Designing a minibinder for a multiubiquitin domain-containing protein

We start with a 93-residue minibinder: SELERRRKRLKKKVDKLYNKFDDFFDELEEYEDEKNERFYKEARRLIVRLARLMMKIERKEKLSRRELDEKFDELREISKEFSELVKRYKKAQ

Its target comes from a Sulfurimonadaceae multiubiquitin domain-containing protein: MSNLENNRDNIPGKEKEFTIIIGANSFIYTEKEISYEKVVELAGVPVGENTMVTVAYERGEHGKSGNLVIGELVKVKEGMFFHVEPTNRS

Folding the sequences together gives this model.
Amino acid sequence: MSNLENNRDNIPGKEKEFTIIIGANSFIYTEKEISYEKVVELAGVPVGENTMVTVAYERGEHGKSGNLVIGELVKVKEGMFFHVEPTNRS
Amino acid sequence: SELERRRKRLKKKVDKLYNKFDDFFDELEEYEDEKNERFYKEARRLIVRLARLMMKIERKEKLSRRELDEKFDELREISKEFSELVKRYKKAQ
């Protein structure tokens, strides 16, 4: 049932790869969406009780830029890039 | 200021090239063929360079005239390599 919707390629063992850029580093990501939490993890920003982290993206779907907030997902696109700005105080 | 106008012009040119990359990736994905894997990989290397260039232009730190000229040169190189890539892709179809 879901194979037609989830497997555009229908080729076993081949996954779609997206190049995404987070800060100064590039990554290969293999899912169609990425979460706020995953972006922060990949950025290597320490996450503590007093850490607030702003995530913004550019060159997303339809060329859009936006913010990514806690608990949200955004569609991944080749060459999409993220700004991760930690704020260690209120 | 002259430097800010120059920076904005550079950013606009980078955005335009980015749009061409977006179109190219959409075409490669729509007509996905293993023979085109090499063109996909080449385009990915170029878009990483372009993304890094965009991020440097958008930083709050002011760029000198020399630094802006260097970034215009880098953009010209990426654009040329991309155009050559597209030409090789079209010839291979």

Every structure and binding outcome here is computed, not measured.

The binder lays two helices against the target's strands and loops. On helix 1, D15, Y18, N19 and D22 gather around target R59. On helix 2, A51 rests against target I21, M54 and M55 cover target F81, and R44 pairs with target E17 and E78. Each trial alters the best design so far, the parent sequence.

Q: What happens to predicted affinity with D22N+R44M?

A: It falls sharply, and no reliable pose emerges. In the parent, D22 forms salt bridges with target R59 and K77, as R44 does with the target's glutamates. Neutralising both side chains probably removes useful attraction, though we cannot divide the blame.

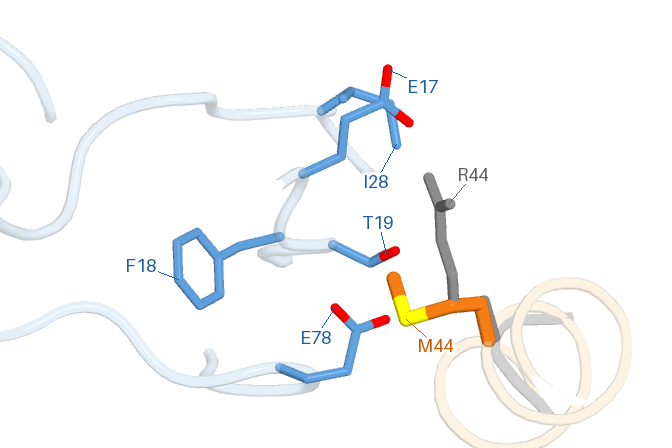
R44M overlaid near target E17, T19 and E78, with the old side chain gray, the new one orange and target residues blue. Each close-up shows one of several predicted models, with close polar atoms joined by dashes; a bond that most other predictions lack is treated as absent in the text.

Q: Does A51V+E58S retain, exceed or fall short of the parent's predicted binding?

A: It falls short, with its placement uncertain. Serine removes a like-charge pairing between binder E58 and target E58, which ought to help, so suspicion falls on branched valine crowding target I21.

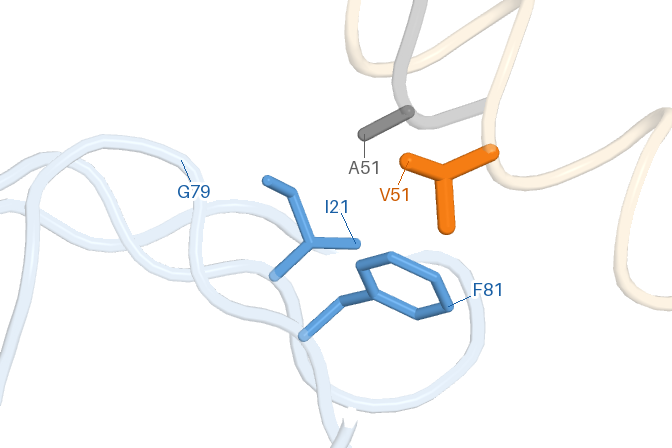
A51V beside target I21, G79 and F81.

Q: How does R52H+M54A alter recognition of the target?

A: Predicted recognition improves, and this becomes the parent sequence. R52 only grazes target A24 and S26, and histidine lies just as lightly near I21 and G23 to N25. Alanine keeps methionine's contact with target F81. These contacts do not readily explain the gain.

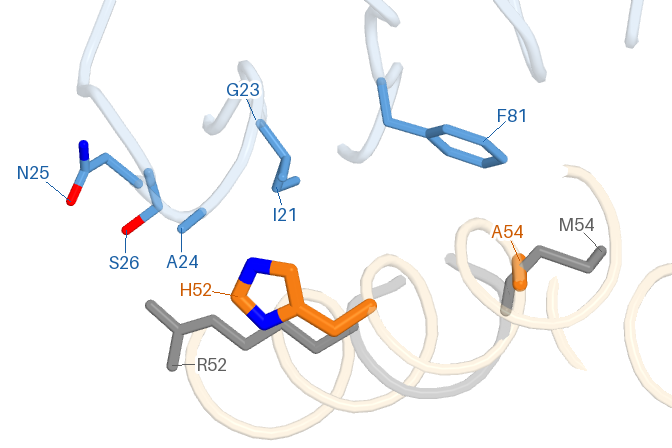
R52H+M54A near target I21, A24 and F81.

Q: If the parent acquires F25Y+A51I, which way does binding move?

A: Far downward, the prediction says, leaving no dependable pose. Tyrosine adds a hydroxyl where F25 meets target E78, while isoleucine adds bulk where A51 nestles against target I21 and F81. Crowding is again plausible, but unproven.

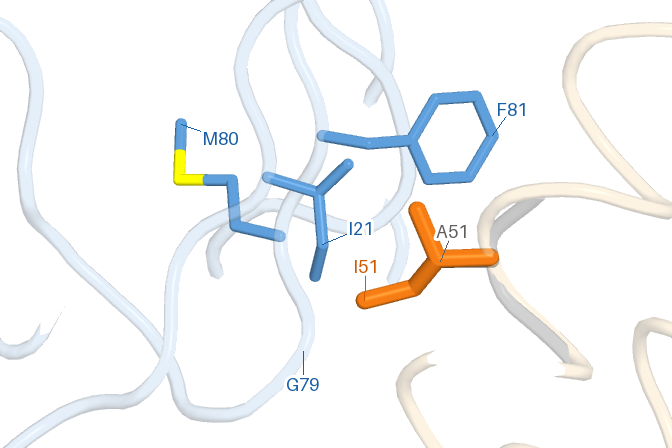
A51I overlaid near target I21, G79 and F81.

Q: Does E29Y+N36A+L50D bind less well than the parent?

A: No, about as well in the prediction, so the parent stays. Tyrosine still leans on target K16, trading that salt bridge for a hydrogen bond to the E17 backbone. Binder position 36 remains out of contact. D50 newly pairs with target R59, but binder N19 loses its bond there, so gains and losses may cancel.

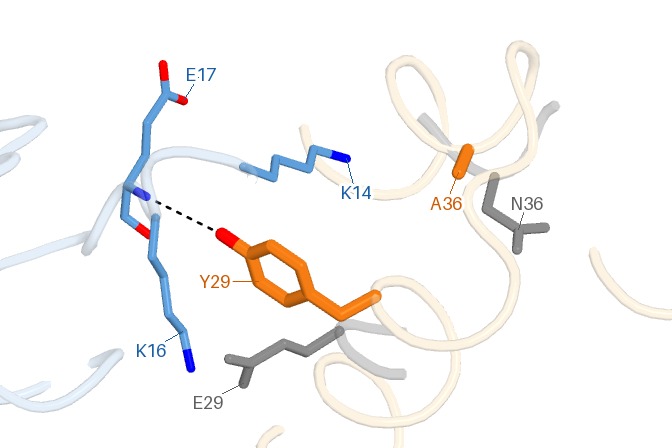
E29Y+N36A with target K14, K16 and E17.

Q: What's the binding outcome of R38S+H52R+A54F?

A: A large predicted reduction, without a trustworthy pose. Binder R38 has no lasting contact to lose, and H52R restores the starting residue. That suggests the rigid phenylalanine ring fits poorly where alanine meets target F81.

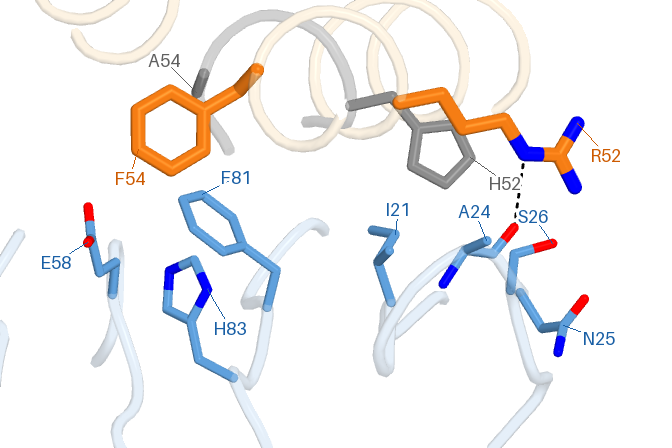
H52R+A54F near target A24, F81 and H83.

Q: How does predicted affinity respond to N19D+F25Q+A51M?

A: It drops steeply, and the binder shifts. D19 loses asparagine's hydrogen bond to target R59, while Q25 replaces packing against target E78 with a hydrogen bond. M51 reaches beyond target I21 to T19 and S26 but leaves F81. Its length may push the binder out of place.

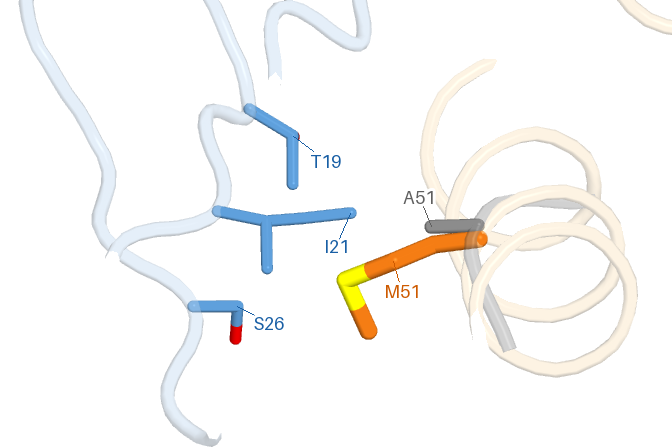
A51M overlaid near target T19, I21 and S26.

Q: Is Y18Q+M55Q expected to match, exceed or fall short of the parent's binding?

A: It falls far short, and its pose is unresolved. Binder Y18 lies against target R59 and F81 and hydrogen-bonds to the G79 backbone. Binder M55 touches target G23, F81 and H83. Polar glutamines probably cover this largely nonpolar patch poorly.

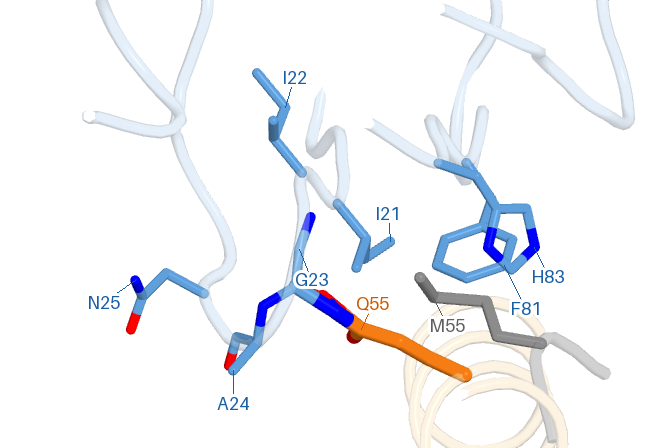
M55Q beside target G23, F81 and H83.

Q: What does R44K+V48F do to recognition?

A: Modelled recognition worsens greatly, with no settled placement. Lysine keeps the charge that pairs R44 with target E17, but has less reach and fewer hydrogen-bond donors. Phenylalanine may be too large where V48 meets target S26. Either could be responsible.

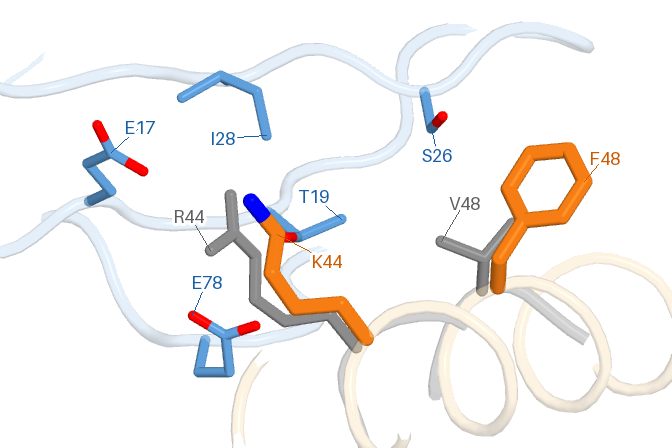
R44K+V48F near target E17, S26 and I28.

Q: Suppose the parent takes on E29W+E32D+E58I: where does binding go?

A: Upward, by prediction, and all three changes carry forward. Tryptophan gives up the salt bridge to target K16 but spreads across E15, K16 and E17. In the binder's loop, D32 gains a salt bridge to target K14. I58 replaces likely repulsion from target E58 with packing against it and F81. Each may contribute.

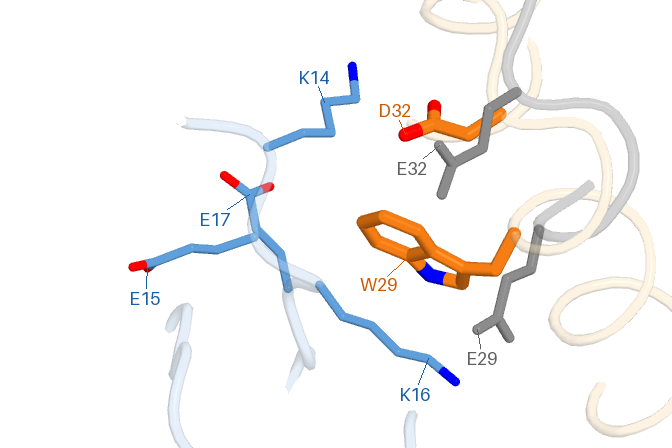
E29W+E32D beside target K14, E15, K16 and E17.

Q: Does F25N+D33A bind less well than the parent?

A: No, it is predicted to bind better, and becomes the parent sequence. Asparagine touches target E78 as phenylalanine does, and binder position 33 stays free of steady contact. The benefit may be indirect: binder D26 now pairs with target K16, W29 reaches target K14, and R44 settles against target T19.

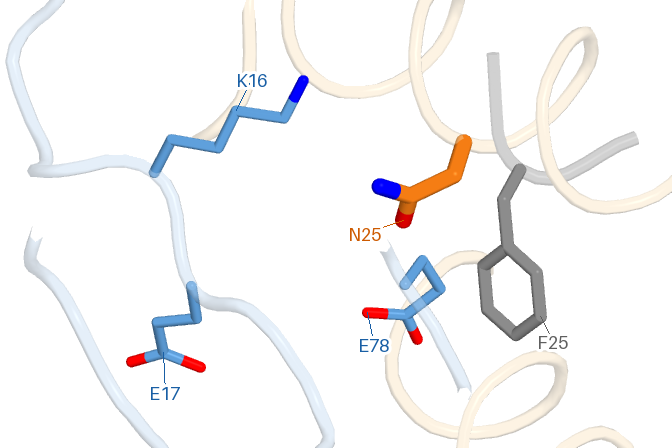
F25N near target K16, E17 and E78.

Q: What's the outcome for binding with W29Y+L50D?

A: A large computed reduction. Tryptophan spans target K14 through E17, whereas tyrosine holds only K16. D50 again pairs with target R59. The same two residues make little difference in the earlier trial, whose parent has E29, so losing tryptophan's broad face is the likelier cause.

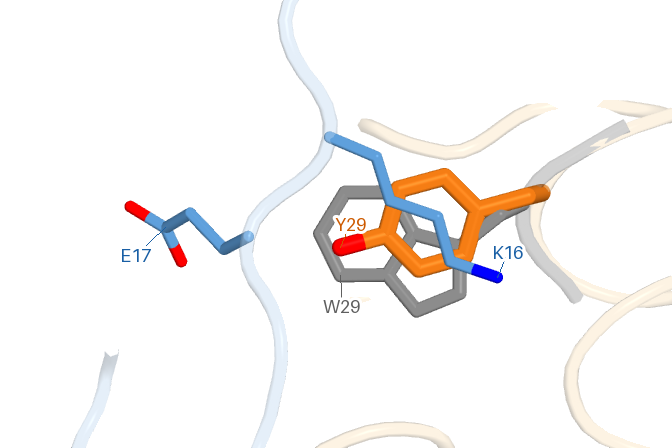
W29Y overlaid near target K16 and E17.

Q: What becomes of predicted affinity with W29E+R44S?

A: It falls. Glutamate only brushes target K16, abandoning the loop that tryptophan covers. Serine hydrogen-bonds to target T19 and E78, but lacks arginine's salt bridge to E17 and packing against T19 and I28. The new bonds apparently cannot repay those losses.

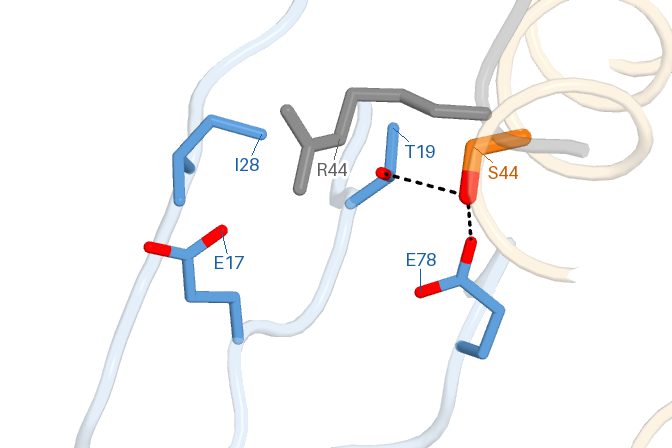
R44S among target E17, T19, I28 and E78.

Q: Does E34T+R44H+I58K keep, surpass or fall short of the parent's modelled binding?

A: It falls far short. T34 gains contact with target P12, and K58 forms a salt bridge with target E58. But histidine, while keeping target T19 and I28, loses the bridge to E17, and binder positions 54 and 58 both leave target F81. Those losses seem to dominate.

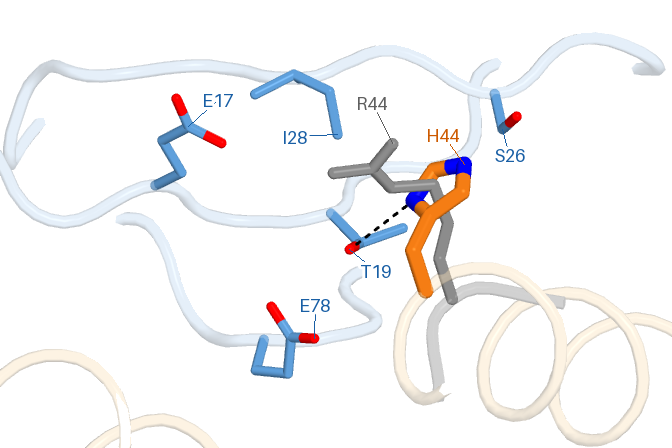
R44H beside target E17, T19 and I28.

Q: How does H52F+I58M affect recognition?

A: Predicted recognition is essentially unchanged, and we keep the parent. Phenylalanine retains histidine's contact with target A24 and adds I21, while methionine keeps target E58 but lets go of F81. One may offset the other.

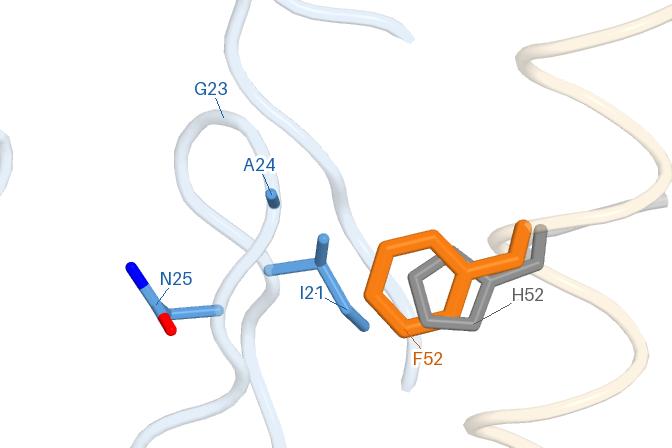
H52F near target I21, G23 and A24.

Q: If we give the parent M55T+R59N, which direction does binding take?

A: Steeply downward in the prediction. Binder position 59 goes from no stable contact to skimming target E58. Threonine still touches target F81, as methionine does, but binder A54 and I58 lose it. A short, branched residue, less suited to a helix, may disturb the local fit.

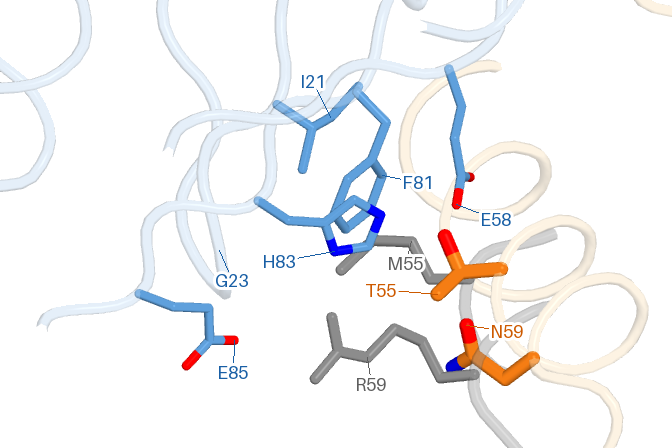
M55T+R59N near target E58, F81 and H83.

The best design overall carries F25N+E29W+E32D+D33A+R52H+M54A+E58I and is predicted to bind far better than the start, with a confidently modelled interface: SELERRRKRLKKKVDKLYNKFDDFNDELWEYDAEKNERFYKEARRLIVRLAHLAMKIIRKEKLSRRELDEKFDELREISKEFSELVKRYKKAQ

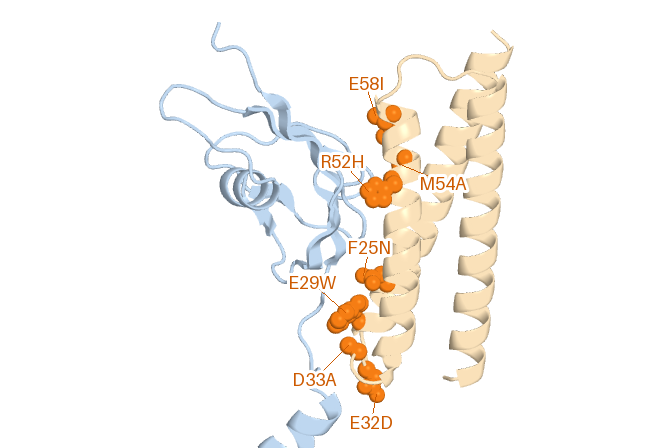
The final complex, with the target pale blue, the binder pale orange and side chains that differ from the start as orange spheres.

So what does this target want? Because changes always come in groups, lessons about single positions are inferences. The predictions favor nonpolar cover for target I21 and F81: a small alanine at binder positions 51 and 54, methionine at 55, and a hydrophobic residue such as isoleucine at 58. They favor a broad tryptophan at 29 along the target's K14 to E17 loop, and arginine at 44 reaching target E17, T19 and I28. Binder D15, Y18 and N19 supply charge, aromatic packing and hydrogen bonding around target R59.

The predictions argue against enlarging binder position 51, placing phenylalanine at 48 or 54, making 55 polar, or replacing Y18, W29 or R44. A new salt bridge is no guarantee of better predicted binding when packing is lost alongside it.